Interviewer: What surface does the binder cover on molybdenum cofactor biosynthesis protein B, its bacterial target?

Designer: An exposed β-strand edge and the largely hydrophobic patches on either side. The 72-residue minibinder pairs a strand with that edge and lays a helix over each flank. All structures here are predictions, and effects on binding are computed from them, not measured.

Interviewer: The target sequence is: MEETSIDVILLNGGTGIAGRDVTVEVVDGLLDKGMPGFGEIFRMLSFTDDIGSAAILSRATAGVIKRTAVFAMPGSTGAVKLAMERLILPELNHVVNELKKDT

The starting binder is: MPELFDEARLEKIREAMLESVEAEEAGESFLPPLPLRAEGHDEELRVAVLNIPPGPGAEERLRAAIQRLLNQ

Folding the sequences together gives this model.
Amino acid sequence: MEETSIDVILLNGGTGIAGRDVTVEVVDGLLDKGMPGFGEIFRMLSFTDDIGSAAILSRATAGVIKRTAVFAMPGSTGAVKLAMERLILPELNHVVNELKKDT
Amino acid sequence: MPELFDEARLEKIREAMLESVEAEEAGESFLPPLPLRAEGHDEELRVAVLNIPPGPGAEERLRAAIQRLLNQ
Repeated sequence: MEETSIDVILLNGGTGIAGRDVTVEVVDGLLDKGMPGFGEIFRMLSFTDDIGSAAILSRATAGVIKRTAVFAMPGSTGAVKLAMERLILPELNHVVNELKKDT
Repeated sequence: MPELFDEARLEKIREAMLESVEAEEAGESFLPPLPLRAEGHDEELRVAVLNIPPGPGAEERLRAAIQRLLNQ
């Protein structure tokens, strides 16, 4: 018996630029549609409100696979707080609603 | 459009993500199904939290974990 049940996948970690950091590549390769604004705004907020110019080293990506939203962010407490509180949670209702519209 | 989650549900999601960073060994965590906030709706929100440590095999483990979640 198969169930397609997950609406949101939240990933942390593996988003830096070291050779071992593969999360962004894996997620981006699986997406049907990207949400490039997530990473863009995350880095802007990271620059202005968190770590300054070090934000150029921070990667974050989001998008949709079928009707599932996927968000990947760095695995530090500061990064998770920033992404969750400023971007994901404020818009999560809207994102999930958009994915359910055509059913 | 009615809101699908109340503040209590959003807070549970926030807490799960923070726990995955602070106490986490490698692993997958699932929140229990979260009822939608709007009264009269039967739908549930299902959220998974993944923490896959970097290193050898992480690409395949992450891809496999995502594929498992999509096929549940």

Each variant is compared with the reference, the best design so far. What happens with tyrosine in place of the binder's Phe30?

Designer: The variant ranks about level, so the starting design remains the reference. Neither ring, on the binder's first strand, keeps a steady contact with the target. Elsewhere, binder Asn51 gains a hydrogen bond to target Asn12, without evident benefit.

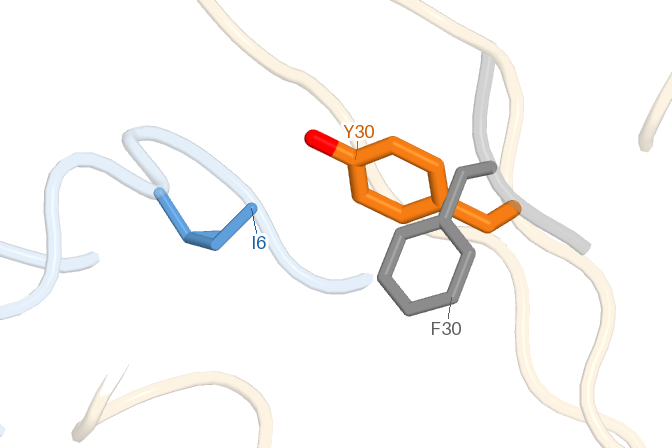
Tyrosine in place of Phe30 near target Ile6, with the old side chain gray, the new one orange and target residues blue. In every panel, a dashed line is a polar contact in that particular model; the description keeps to bonds found in a majority of the models.

Interviewer: How about isoleucine in place of Met17, with glutamate in place of Leu62?

Designer: The predicted effect is neutral, and neither is kept. From the first helix, Met17 reaches the target's Leu10, Met73, Val80 and Met84; the shorter isoleucine misses Met73. On the second helix, Glu62 retains leucine's contacts with target Leu11, Thr23 and Val26 and adds a hydrogen bond to Thr23. Gains and losses may offset each other.

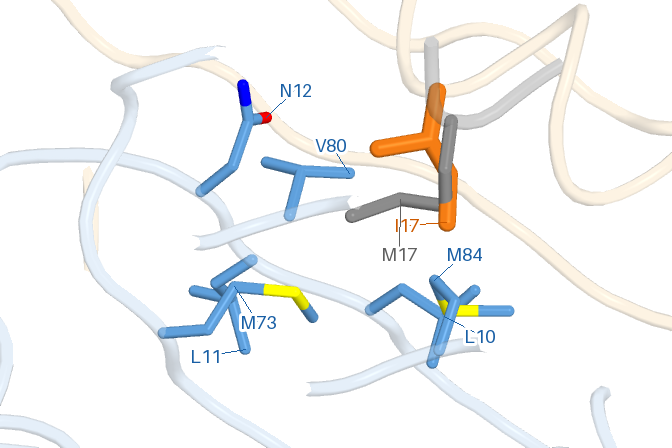
Isoleucine in place of Met17, with target Leu10, Met73, Val80 and Met84.

Interviewer: And isoleucine in place of Leu10, plus methionine in place of Leu69?

Designer: The modelled interaction is essentially unchanged. Binder Ile10, in the first helix, still meets target Leu89 but loses Leu92. Met69, in the second, covers target Ile6 and Ile9 as leucine does. Both swaps preserve hydrophobic character, which probably explains the tolerance.

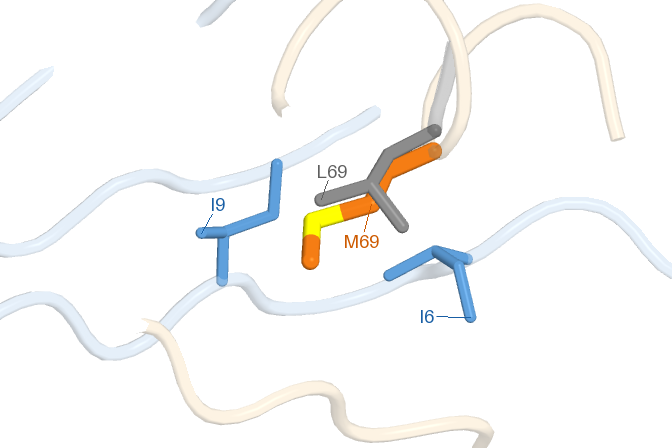
Methionine in place of Leu69, beside target Ile6 and Ile9.

Interviewer: What comes of valine in place of Met17 and leucine in place of Phe30?

Designer: This ranks alongside the reference. Valine, like isoleucine, gives up target Met73 while holding Leu10, Val80 and Met84. Binder Leu30 only grazes target Ile6. Methionine's full reach seems dispensable.

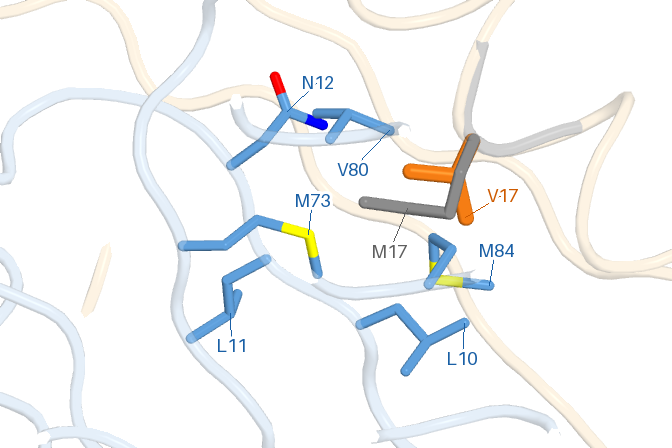
Valine in place of Met17, facing target Leu10, Met73, Val80 and Met84.

Interviewer: What about tyrosine in place of Met17, together with arginine in place of Glu44?

Designer: It is neither a better nor a poorer predicted binder. Tyrosine keeps methionine's partners and hydrogen-bonds to target Asn12, while binder Ser20 loses its own bond to that residue, so one bond may simply replace another. Loop position 44 only brushes target Asp7 with either charge, and no salt bridge appears.

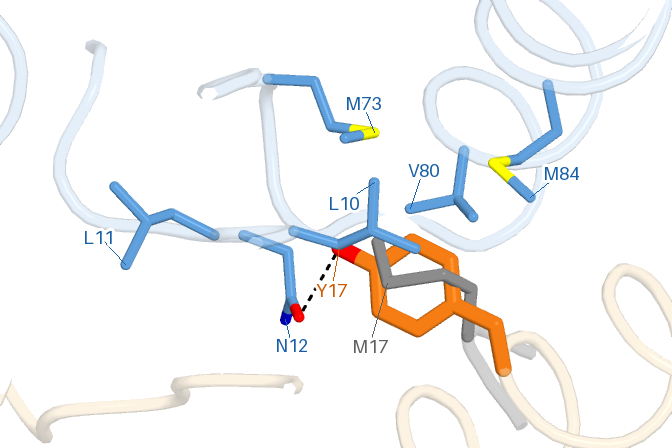
Tyrosine in place of Met17, with target Leu10, Asn12, Met73, Val80 and Met84.

Interviewer: Take threonine in place of Leu4 and glutamine in place of Ile52.

Designer: The ranking hardly moves, so the starting design is still the reference. In the binder's opening loop, Leu4 rests against target Val96 and Asn97 and makes a backbone hydrogen bond to Asn93; threonine loses that hold. Loop residue Ile52 has just a faint contact with target Asn12, whereas glutamine hydrogen-bonds to Thr23 and the backbone of Arg20, Val22 and Thr23. The two edits may cancel.

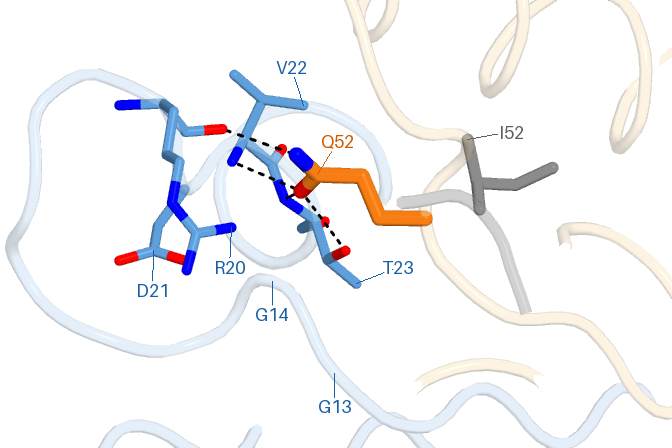
Glutamine in place of Ile52, among target Gly14, Arg20, Val22 and Thr23.

Interviewer: What does valine in place of Asn51 do?

Designer: The predicted effect is positive, and this becomes the reference. Both side chains, on the binder's pairing strand, only skim target Asn12, though binder Ser20 gains a hydrogen bond to it involving the backbone. Valine's branched side chain favors β-strands more than asparagine does, so I infer that it may steady the strand.

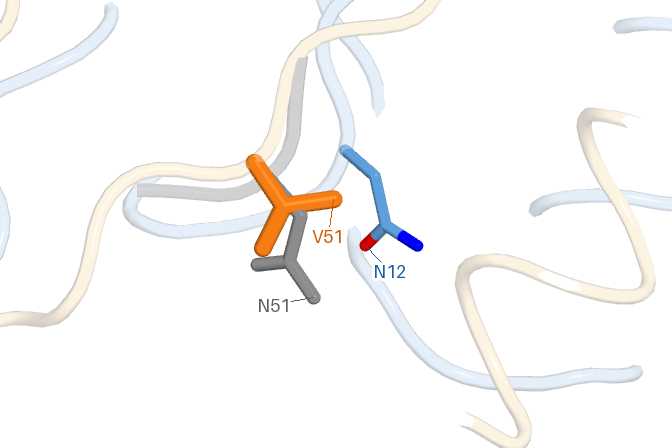
Valine in place of Asn51, next to target Asn12.

Interviewer: With valine there, how do glycine in place of Met1 and serine in place of Leu45 fare?

Designer: The variant ranks higher, and both edits carry forward. The terminal methionine's faint contacts with target His94 and Asn97 vanish. On the pairing strand, Leu45 lies against target Asp7, which serine scarcely reaches. Binder Glu24 gains contact with target Asn12, while the salt bridge from binder Glu43 to target Lys100 goes. Removing a greasy group beside a charge might help, but the contacts don't explain the gain or single out either edit.

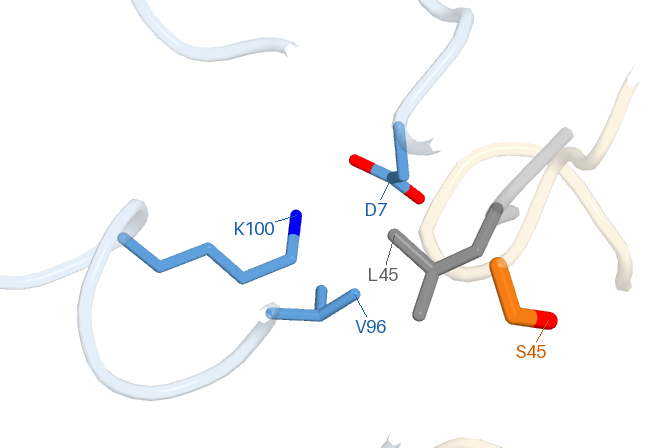
Serine in place of Leu45, with target Asp7, Val96 and Lys100.

Interviewer: Then alanine in place of Glu24 and lysine in place of Pro32?

Designer: The modelled interaction gets stronger, making this the reference. Glu24, in the first helix, presses against target Asn12 and Gly75; alanine merely grazes Asn12. Position 32, on the first strand, has no steady target contact either way. Alanine suits helices and avoids partly burying a charge, a possible explanation, though the lysine could matter too.

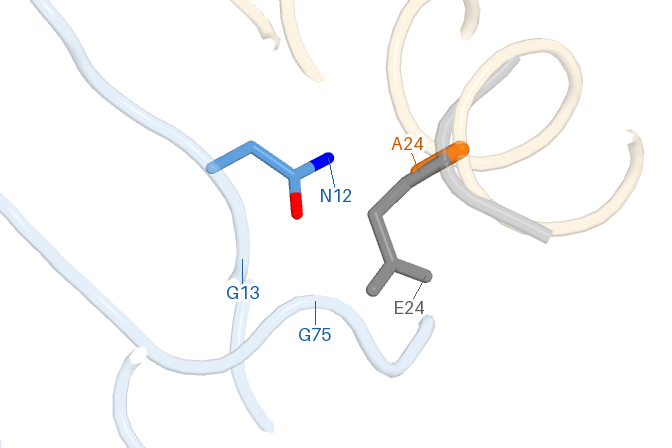
Alanine in place of Glu24, near target Asn12, Gly13 and Gly75.

Interviewer: And glutamine in place of Glu44?

Designer: There is no appreciable predicted effect, so glutamate stays. Glutamine keeps the light touch on target Asp7 and adds one on Thr4. With negative, positive and neutral side chains faring alike, charge appears to matter little at this peripheral position.

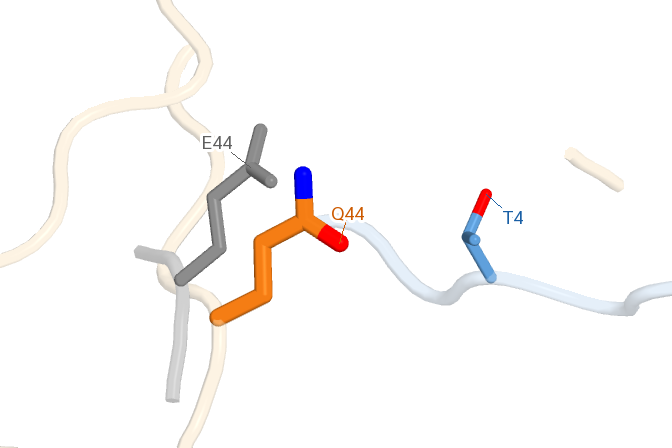
Glutamine in place of Glu44, beside target Thr4.

Interviewer: What about proline in place of Arg9, with glutamate in place of Pro33?

Designer: That is a better predicted binder, and it takes over as the reference. Neither position, in the first helix and first strand respectively, steadily contacts the target before or after. Binder Arg14 no longer sits near the like-charged target Lys81, and binder Leu10 loses target Leu92. Less repulsion or a shift in the binder's fold could contribute, but the cause remains uncertain.

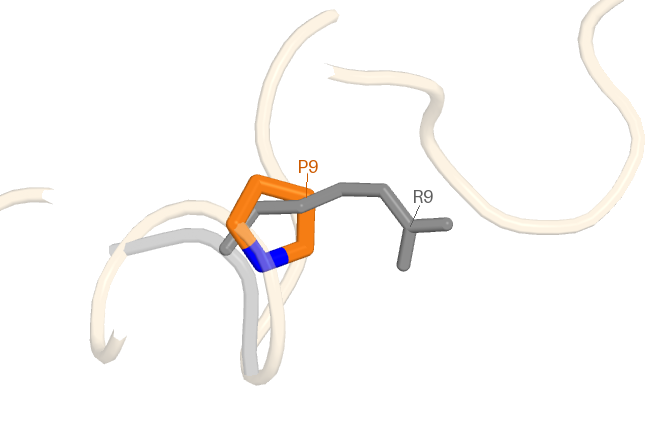
Proline in place of Arg9, with no target residue close enough to draw.

Interviewer: How does threonine in place of Ser45 go with histidine in place of Val51?

Designer: The variant ranks about the same, and the reference stands. Threonine, like serine, hardly reaches target Asp7. Histidine turns valine's faint contact into hydrogen bonds with target Asn12, including its backbone. Meanwhile, binder Pro2 gains a backbone hydrogen bond to target Asn93 as binder Glu3 loses its hold there. The rearrangement brings no net advantage.

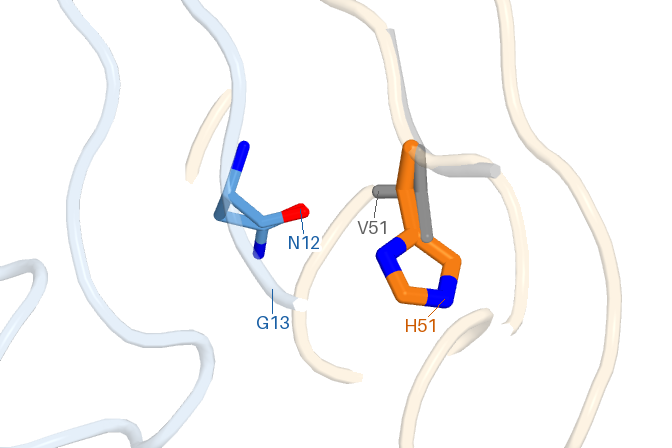
Histidine in place of Val51, with target Asn12 and Gly13.

Interviewer: And arginine in place of Pro9, with asparagine in place of Val51?

Designer: The modelled interaction gets weaker, so these reversions to the starting residues are dropped. Arg9 again has no steady target contact. Asn51 now hydrogen-bonds to target Asn12, while binder Glu3 loses its bond to target Asn93. The result agrees with valine's earlier advantage over asparagine, though position 9 may share responsibility. Polar groups must shed water to pair up, so extra hydrogen bonds need not pay.

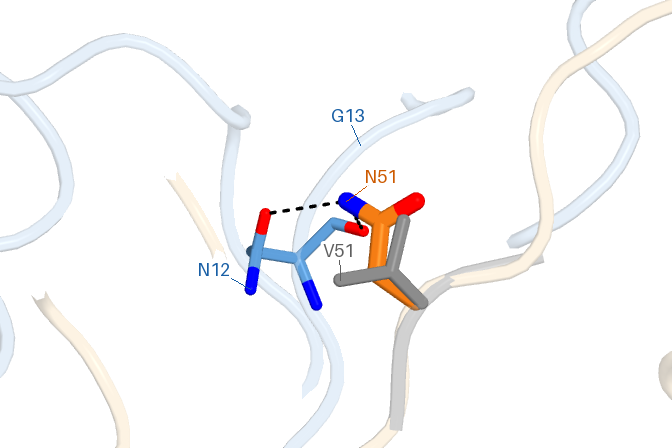
Asparagine in place of Val51, with target Asn12 and Gly13.

Interviewer: What happens with arginine in place of Glu25 and threonine in place of Leu69?

Designer: The predicted effect is negligible. Glu25, in the first helix, brushes target Thr77, and arginine makes no lasting contact. Thr69 still meets target Ile6 and Ile9, perhaps through its methyl group, so that patch seems to accept a smaller partner.

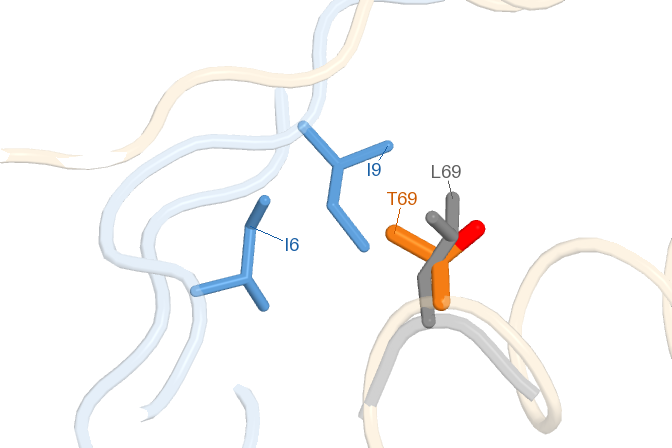
Threonine in place of Leu69, against target Ile6 and Ile9.

Interviewer: How about glutamate in place of Leu18 and isoleucine in place of Arg63?

Designer: It ranks level with the reference. Leu18, in the first helix, leans on target Lys81; glutamate loses that contact and forms no salt bridge. In the second helix, Arg63 skims target Val26 and Leu30, while isoleucine settles against Val26. Packing lost on one flank may be recovered on the other.

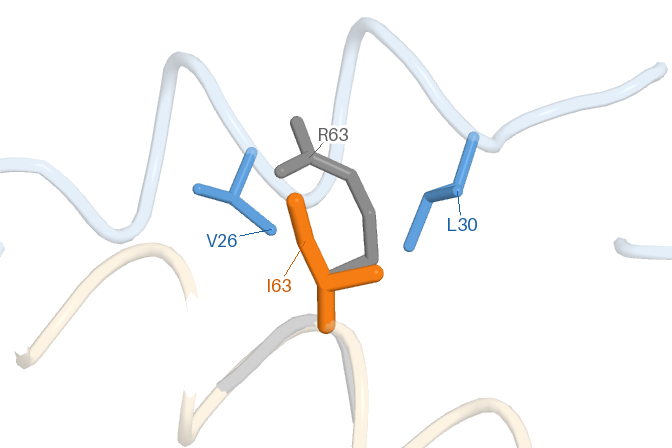
Isoleucine in place of Arg63, near target Val26 and Leu30.

Interviewer: And lysine in place of Arg46?

Designer: The modelled interaction holds steady, so arginine stays. Lysine loses contact with target Thr4 but retains Ile6 and the backbone hydrogen bonds to Asp7 and Val8. This pairing-strand position seems to work mainly through its backbone, which the edit preserves.

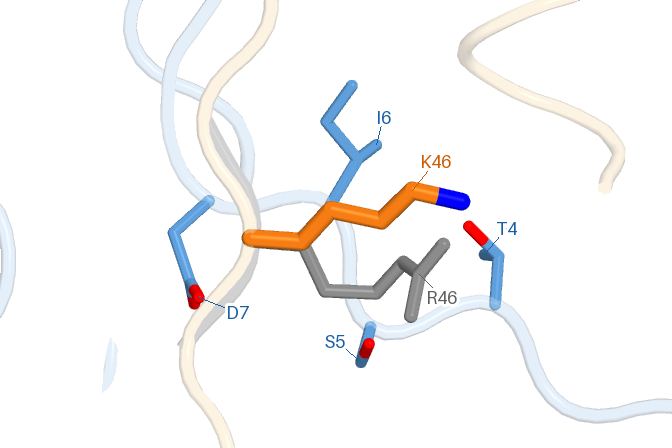
Lysine in place of Arg46, along target Thr4, Ser5, Ile6 and Asp7.

Interviewer: Which design is best overall?

Designer: The one carrying Gly1, Pro9, Ala24, Lys32, Glu33, Ser45 and Val51. It ranks far higher than the start, with a confidently predicted interface.

Its sequence is: GPELFDEAPLEKIREAMLESVEAAEAGESFLKELPLRAEGHDEESRVAVLVIPPGPGAEERLRAAIQRLLNQ

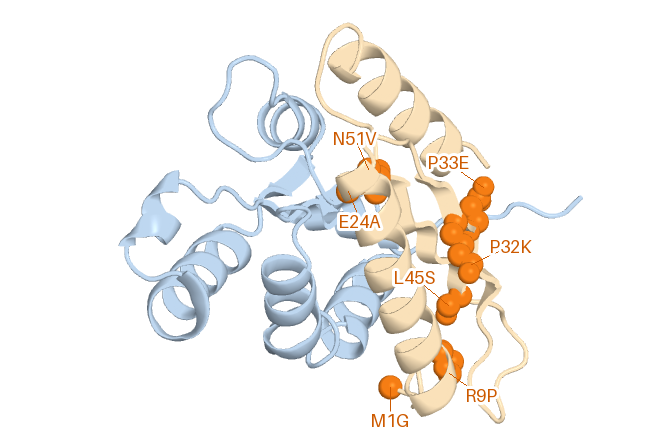
The final complex, with the target pale blue, the binder pale orange and side chains differing from the start as orange spheres.

Interviewer: So what does this target want from a binder?

Designer: The predictions favor a strand whose backbone, at binder positions 46, 48 and 50, pairs along target Asp7, Val8, Leu10 and Asn12, with hydrophobic support from binder Val47, Val49 and Leu50. Valine is preferred to asparagine at 51.

On one flank, binder Leu4, Phe5, Leu10 and Ile13 cover the patch formed by target Leu89, Leu92 and Val96. Position 17 accepts hydrophobic side chains of varied size against target Leu10, Val80 and Met84. On the other, binder Leu62, Ile66, Leu69 and Leu70 cover target Val26, Leu30, Ile9 and Ile65, with some polarity tolerated at 62 and 69. Polar anchors join binder Arg14 to target Glu85, binder Ser20 to target Asn12, and the opening loop to target Asn93.

Around that core, the favored designs have small residues at 1, 24 and 45, along with Pro9, Lys32 and Glu33 away from the target, although all these arrive in paired edits. Avoid breaking the strand pairing or counting on added hydrogen bonds and peripheral charges: here the predicted gains come with changes at the margins and beyond them, while the core stays intact.